How does a small protein hold on to a surface where oily side chains lie among charged ones? That was the problem posed by this site on an ABM domain-containing protein from Gammaproteobacteria. Across its helices, loops and strand, a partner had to cover nonpolar groups without stranding charges away from water.

The target sequence was: MINLTAQFYAKVGQEEKLHQLLSAMLIPTRNETGCIRYCLFQDQADNRKFLFQEQFSDQAAFDEHCKEAHFISLLENLNGVIEEEPSITFYQSIEV

The starting design, a 93-residue minibinder, was: SRKKAIDKLNVQLNFLRIFAKKNANSKDKYAKETVKKFKKIDKKFLGGSPDIKKELKKLSDKELKEIKKDVDEALEVFIKYMSKVYKPGKNYQ

A model of the two together, with the target as the first chain:
Amino acid sequence: MINLTAQFYAKVGQEEKLHQLLSAMLIPTRNETGCIRYCLFQDQADNRKFLFQEQFSDQAAFDEHCKEAHFISLLENLNGVIEEEPSITFYQSIEV
Amino acid sequence: SRKKAIDKLNVQLNFLRIFAKKNANSKDKYAKETVKKFKKIDKKFLGGSPDIKKELKKLSDKELKEIKKDVDEALEVFIKYMSKVYKPGKNYQ
């Protein structure tokens, strides 16, 4: 299991554009064989901030996600839309 | 399908070409290696042609398998570059 969050921060005035670009990732990513969870959230206090919660079956599935046409297209379309580079954090699952 | 494979490779190779132009003089180890791998693919299969999709359509099924492998290898190095840039605790935040 690969568990991660990806945080995006829109430039002022680019909030709706970033919303559209990130939302367009949902269906194609969820159709990937190795995608278990892929959820998008917008911060309630700051509409420039967006968060993905992501889970992939293994490292190979995550690497394949990064090679998909929709992922590559997102990287190109972020130019001029984001304030800073996205922040990616990986997590270890805690089971009870 | 052959058509879906060509469409995906076209997106991937156009990205790598843009990346190689932007990073031609990069000192980053992974950026340099990504550029190097793309240039080999371009020389071997594309001949510098601006219409990558047209060149992909000319390839045999064997050649499509070969270029796909080479593209995968280039993108694996790019993912290492991307992972380095996006890691938490960098001065990007």
């Amino acid at each position: 299991m690969i568990n991660l969050t990806a945080q995006f921060y829109a430039k002022v005035g680019q909030e709706e554009k970033l919303h559209q670009l990130l939302s367009a990732m949902l269906i194609p990513t969820r159709n990937e064989t190795g995608c278990i969870r892929y959820c998008l959230f917008q911060d309630q206090a700051d509409n420039r901030k967006f968060l993905f919660q992501e889970q992939f079956s293994d490292q190979a599935a995550f690497d394949e996600h990064c090679k998909e046409a929709h992922f590559i297209s997102l990287l190109e379309n972020l130019n001029g839309v984001i304030e800073e580079e996205p922040s990616i954090t990986f997590y270890q699952s805690i089971e009870v | 399908s052959r058509k879906k494979a060509i469409d995906k490779l076209n997106v991937q190779l156009n990205f790598l070409r843009i990346f190689a132009k932007k990073n031609a003089n990069s000192k980053d180890k992974y950026a340099k290696e990504t550029v190097k791998k793309f240039k080999k693919i371009d020389k071997k299969f594309l001949g510098g042609s601006p219409d990558i999709k047209k060149e992909l359509k000319k390839l045999s099924d064997k050649e499509l398998k070969e270029i796909k492998k080479d593209v995968d290898e280039a993108l694996e190095v790019f993912i290492k570059y991307m992972s380095k840039v996006y890691k938490p605790g960098k001065n990007y935040q």

Every structure and binding effect described here was predicted by computation, and none was measured. Each candidate was built on the best design so far, the baseline, and mutations always refer to the binder.

## Candidate 1: E76Y+I79H+V85Y

We began on the binder's fourth helix with E76Y+I79H+V85Y. Binder E76 formed a salt bridge with target K67, I79 rested against target C66 and K67, and V85 grazed target E85. The combination was predicted to weaken binding greatly, and the starting design remained the baseline. No reliable bound arrangement emerged. Losing a charge pair while making a nonpolar contact more polar could have been costly, but the mutations' effects could not be separated.

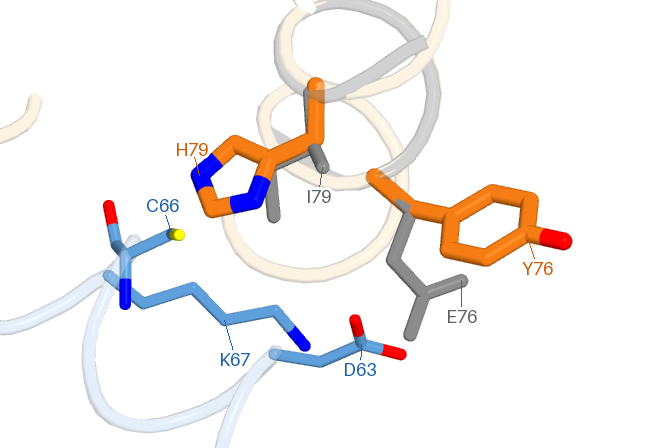
I79H and E76Y are laid onto the earlier pose near target D63, C66 and K67, with old side chains gray, new ones orange and target residues blue. In every panel, a dashed line is a polar contact in that particular model; the description keeps to bonds found in a majority of the models.

## Candidate 2: K90Y

K90Y replaced a loop lysine that had no lasting contact with the target. It was predicted to stabilize the complex and entered the baseline. The tyrosine found no steady partner either. Elsewhere, binder F15 gained a backbone hydrogen bond to target E76, while binder K8 stopped packing against target E68. These shifts did not clearly explain the gain.

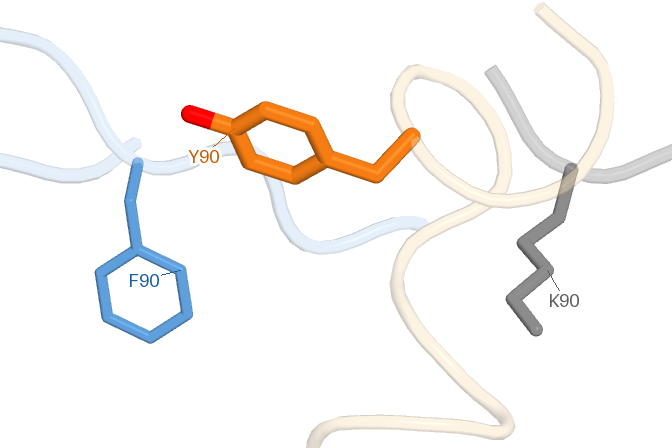
K90Y is shown near target F90, with the old binder laid onto the new pose.

## Candidate 3: V11Y

On the binder's first helix, V11 nestled against target A69 and I72. V11Y was predicted to destabilize the complex severely and was dropped. The binder could no longer be placed with confidence. Valine is compact, and a tyrosine ring probably needed more room than the facing target helix allowed.

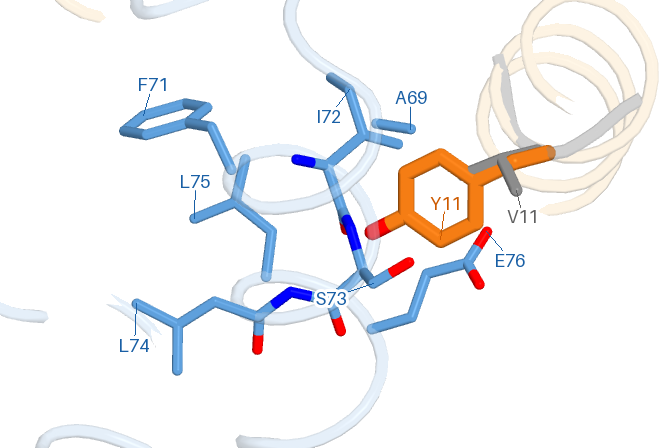
V11Y is overlaid on the earlier pose beside target A69, I72 and their neighbours.

## Candidate 4: K8R+F15Y+Y86F

K8R+F15Y+Y86F involved both contacting helices. Binder K8 paired with target E64 and E68, and F15 lay across target I72, L75 and E76. Binder Y86 touched target E85, P86 and I88, with a hydrogen bond to E85 and a backbone one to I88. Predicted binding weakened sharply, so the baseline stood. With no trustworthy pose and three simultaneous changes, no single mutation could be blamed.

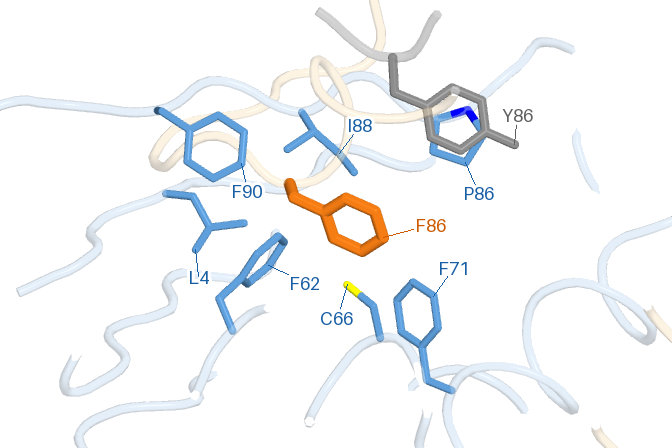
Y86F is laid onto the earlier pose among target residues including F71, P86 and I88.

## Candidate 5: K8H

K8H changed only the lysine that bridged to target E64 and E68. This was predicted to weaken binding drastically, and the lysine stayed. The modelling gave no dependable pose. Histidine is shorter than lysine and mostly uncharged at neutral pH, so it was probably a poor partner for those glutamates.

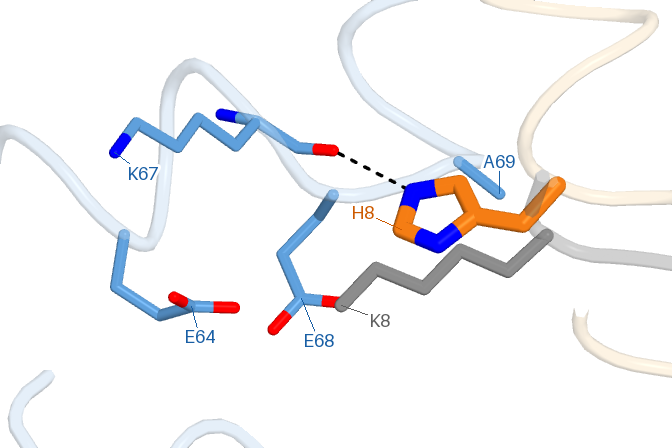
K8H is shown with target E64, K67, E68 and A69.

## Candidate 6: Y86I

Y86I put a branched aliphatic residue in place of the tyrosine that contacted target E85, P86 and I88. The complex was predicted to be destabilized, and the mutation was set aside. Isoleucine kept no persistent contact, not even the backbone hydrogen bond to target I88. Its branch point next to the backbone may have made it the wrong shape, however hydrophobic it was.

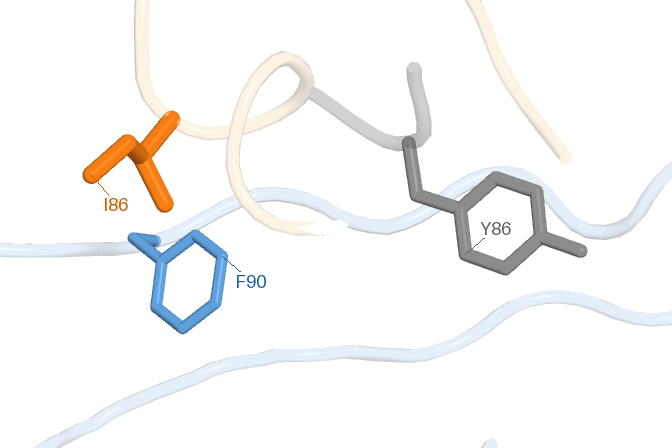
Y86I appears with target F90, the old binder superimposed on the new pose.

## Candidate 7: I18F

Binder I18, on the first helix, only brushed target E76. Enlarging it through I18F was predicted to weaken binding substantially, leaving the baseline unchanged. The phenylalanine settled against nothing on the target. A big nonpolar ring may have been ill suited to this acidic edge, though the contacts did not account for so large a loss.

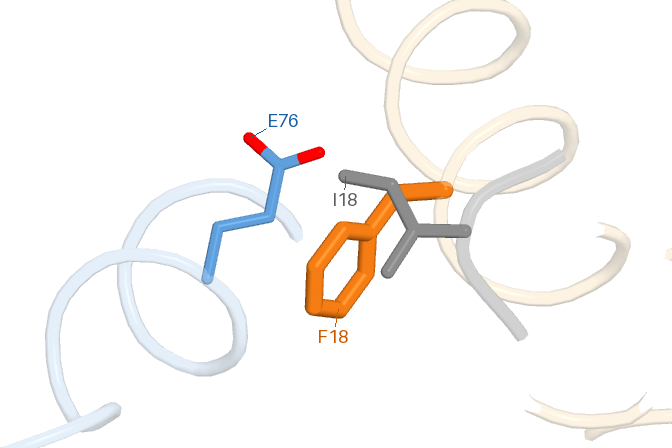
I18F is shown beside target E76.

## Candidate 8: K87A

K87A shortened a lysine just beyond the fourth helix that made only glancing contact with target I88. The prediction was a large stabilization of the complex, and this became the baseline. The alanine tucked against target I88 and F90. Binder Y90 now reached target F90, and binder K8 again packed against target E68. Removing a long, charged side chain probably let the loop settle onto the nonpolar face of the strand.

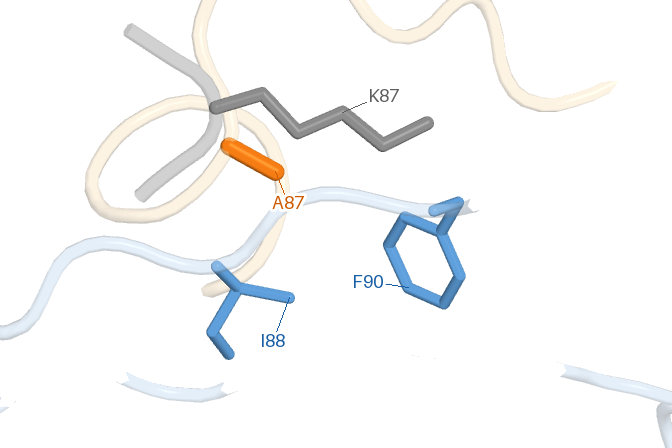
K87A is shown with target I88 and F90.

## Candidate 9: Y86F

Y86F, now alone, removed the hydroxyl from the ring lying against target E85, P86 and I88. It was predicted to strengthen binding and was carried forward. Phenylalanine preserved those contacts and the backbone hydrogen bond to target I88, and also reached target L75. A wholly nonpolar ring seemed to suit that leucine better. In hindsight, this pointed toward the other mutations in candidate 4, although the baseline had changed since then.

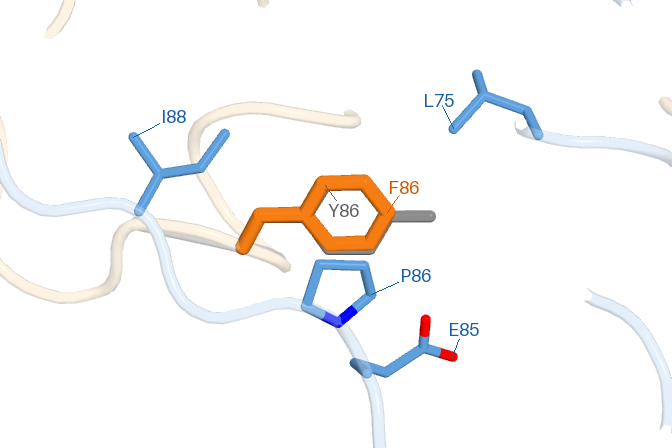
Y86F is shown among target L75, E85, P86 and I88.

## Candidate 10: L75M

The binder's own L75, on the fourth helix, leaned on target K67. With L75M, binding was predicted to weaken, so leucine was retained. Methionine touched target I72 as well as K67, a reminder that an added contact need not help. The cost of ordering a more flexible chain may have outweighed its longer reach.

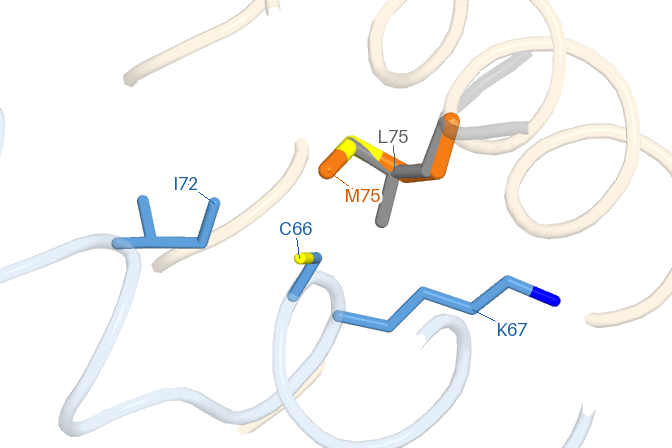
L75M is shown near target C66, K67 and I72.

## Candidate 11: F86M

F86M exchanged the ring touching target L75, E85, P86 and I88 for a flexible, sulfur-containing chain. Predicted binding was essentially unchanged, and the baseline kept phenylalanine. Methionine gave up target L75 and E85 but held P86, I88 and the backbone hydrogen bond. Aromaticity was apparently optional here.

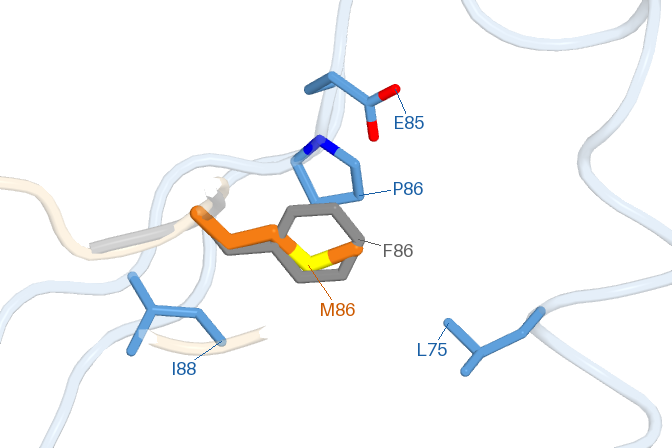
F86M appears with target L75, E85, P86 and I88.

## Candidate 12: Y90L

In the binder's loop, Y90 lay against target F90. Y90L was predicted to destabilize the complex and went no further. Leucine still met the same phenylalanine, so the difference probably lay in the quality of the contact, with a broad, flat ring matching the target's ring better than a branched chain did.

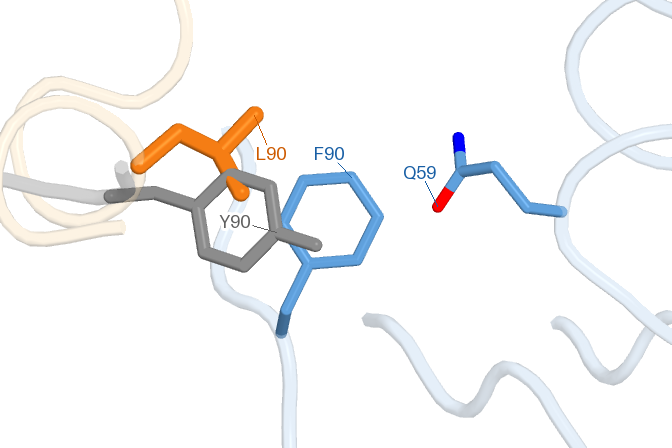
Y90L is shown with target Q59 and F90.

## Candidate 13: F86N

F86N placed a small amide where phenylalanine had covered target L75, E85, P86 and I88. A steep weakening of binding was predicted, and the baseline held. Asparagine touched only target I88 and lost the backbone hydrogen bond, while binder A87 came away from target I88 and F90. Nonpolar bulk at this position likely helped seat the neighbouring loop as well.

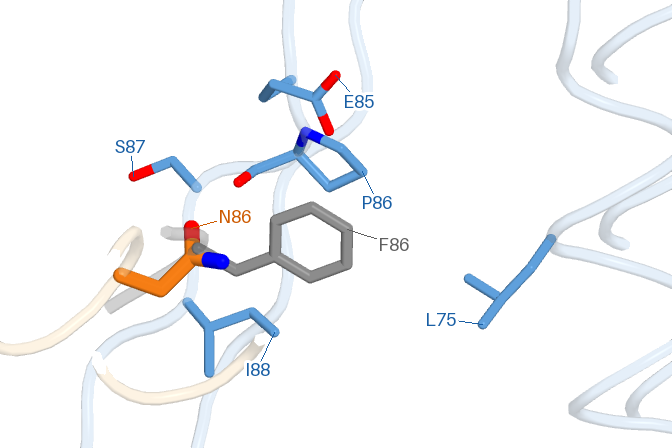
F86N is shown beside target L75 and the stretch from E85 to I88.

## Candidate 14: Y92E

Near the binder's C terminus, Y92 formed a hydrogen bond with target D63. The mutation Y92E was predicted to weaken binding and was not kept. Glutamate had no stable contact with the target. It normally cannot donate a hydrogen bond as tyrosine does, and its negative charge was probably repelled by the aspartate.

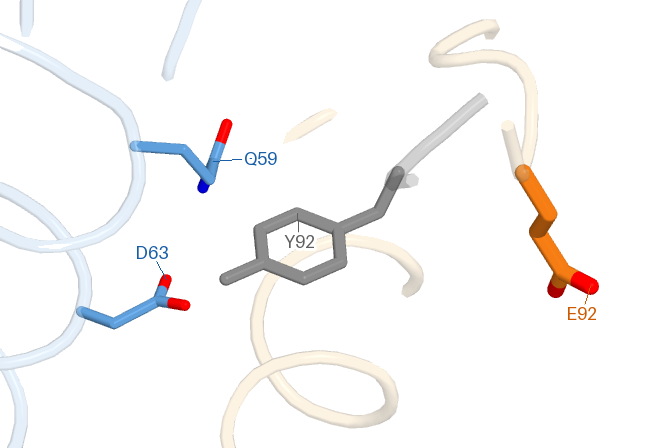
Y92E is shown near target Q59 and D63.

## Candidate 15: I18K+S83I+F86M

In I18K+S83I+F86M, the outgoing I18 had skimmed target E76, S83 on the fourth helix had no regular partner, and F86 had contacted target L75, E85, P86 and I88. Together, the mutations were predicted to strengthen binding, and all three joined the baseline.

Binder K18 formed a salt bridge with target E76, I83 fitted against target F62 and F90, and M86 retained target P86 and I88. Since F86M alone had been neutral, the gain plausibly came from the new charge pair, the newly covered aromatic patch, or both.

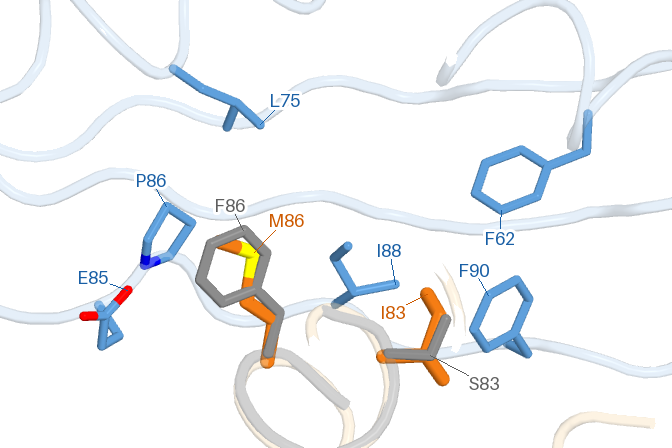
F86M and S83I are shown with target F62, L75, E85, P86, I88 and F90.

## Candidate 16: M86L

M86L altered the methionine resting on target P86 and I88. The predicted stability of the complex hardly moved, so methionine remained. Leucine kept these contacts and the backbone hydrogen bond and picked up target E85, which binder V85 let go. Leucine branches farther from the backbone than isoleucine, which may explain why it was tolerated where its isomer, in an earlier baseline, had not been.

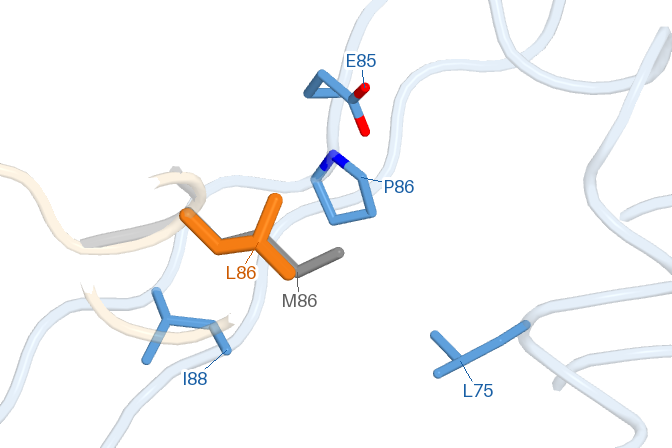
M86L is shown among target L75, E85, P86 and I88.

## Candidate 17: V85K

Binder V85 sat against target E85, and V85K brought a positive charge to that spot. Binding was predicted to be about the same, and the baseline was left alone. Lysine made only faint contact with the glutamate, and binder M82 lost touch with target C66. No salt bridge appeared, perhaps because water served both charges just as well.

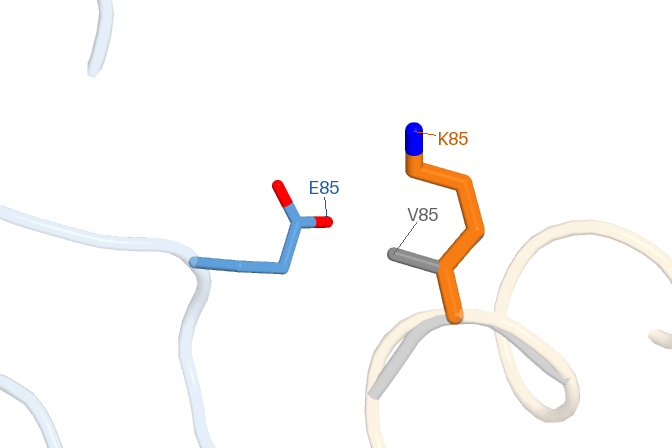
V85K is shown beside target E85.

## Candidate 18: M82F

On the fourth helix, M82 pressed against target C66 and F71. M82F was predicted to destabilize the complex and was discarded. The ring kept target F71 but traded C66 for L75 and I88, while binder M86 gained contact with target E85. A pliable methionine may have followed this surface more closely than a rigid ring could.

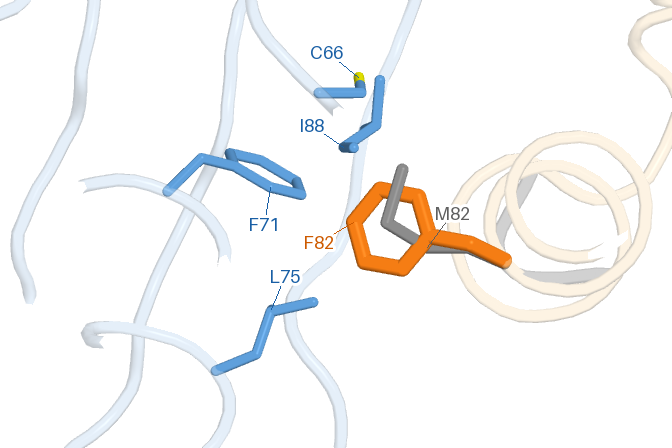
M82F is shown with target C66, F71, L75 and I88.

## Candidate 19: K18S

K18S removed the lysine that paired with target E76. It made no appreciable difference to predicted binding, and the baseline kept lysine. Serine had no sustained contact with the target, so the salt bridge appeared to be worth little. By inference, S83I was the likelier source of the gain in candidate 15, though it was never tested alone.

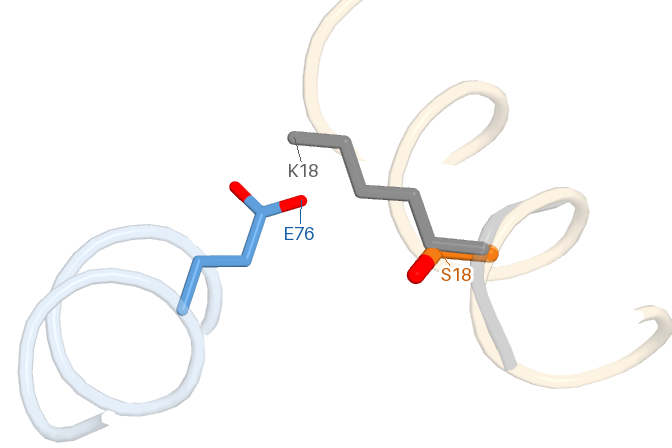
K18S is shown near target E76.

## What the predictions favored

The best design overall was candidate 15, predicted to bind far more strongly than the start. Relative to that start, it carried I18K+S83I+Y86M+K87A+K90Y.

Its sequence was: SRKKAIDKLNVQLNFLRKFAKKNANSKDKYAKETVKKFKKIDKKFLGGSPDIKKELKKLSDKELKEIKKDVDEALEVFIKYMIKVMAPGYNYQ

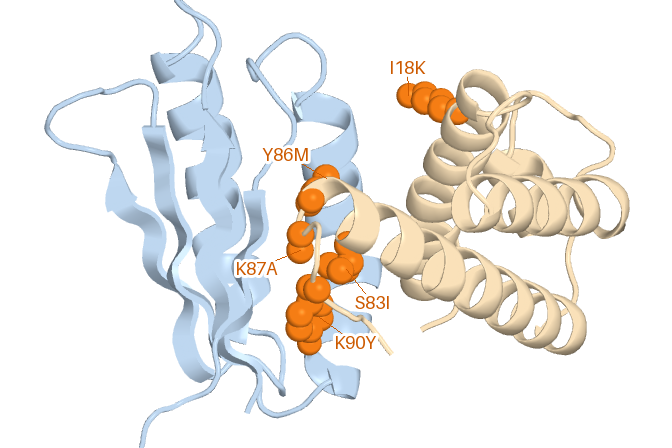
The whole final complex is shown with the target pale blue, the binder pale orange and the side chains that differ from the start as orange spheres.

So what did this target want? The predictions favored a closely fitted nonpolar surface where the binder's fourth helix ran into its loop. Binder position 86 did best with phenylalanine, methionine or leucine, each preserving the backbone hydrogen bond to target I88. Around it, the favored design had a small alanine at 87, isoleucine at 83 and an aromatic ring at 90, together covering target F62, I88 and F90. A hydrogen-bonding tyrosine at binder 92 met target D63.

Against the target's helices, the predictions preferred compact V11, flexible M82 and L75 on the binder, with binder K8 facing target E68. Binder F15, E76 and I79 also lined the interface, but were changed only in combinations. Binder positions 18 and 85 gained little from a complementary charge.

The changes to avoid, by these predictions, were large rings at binder positions 11, 18 and 82, histidine at 8, isoleucine or a small polar residue at 86, and an acid at 92. Throughout, the modelled fit of a side chain seemed to matter more than how much of the target it could reach.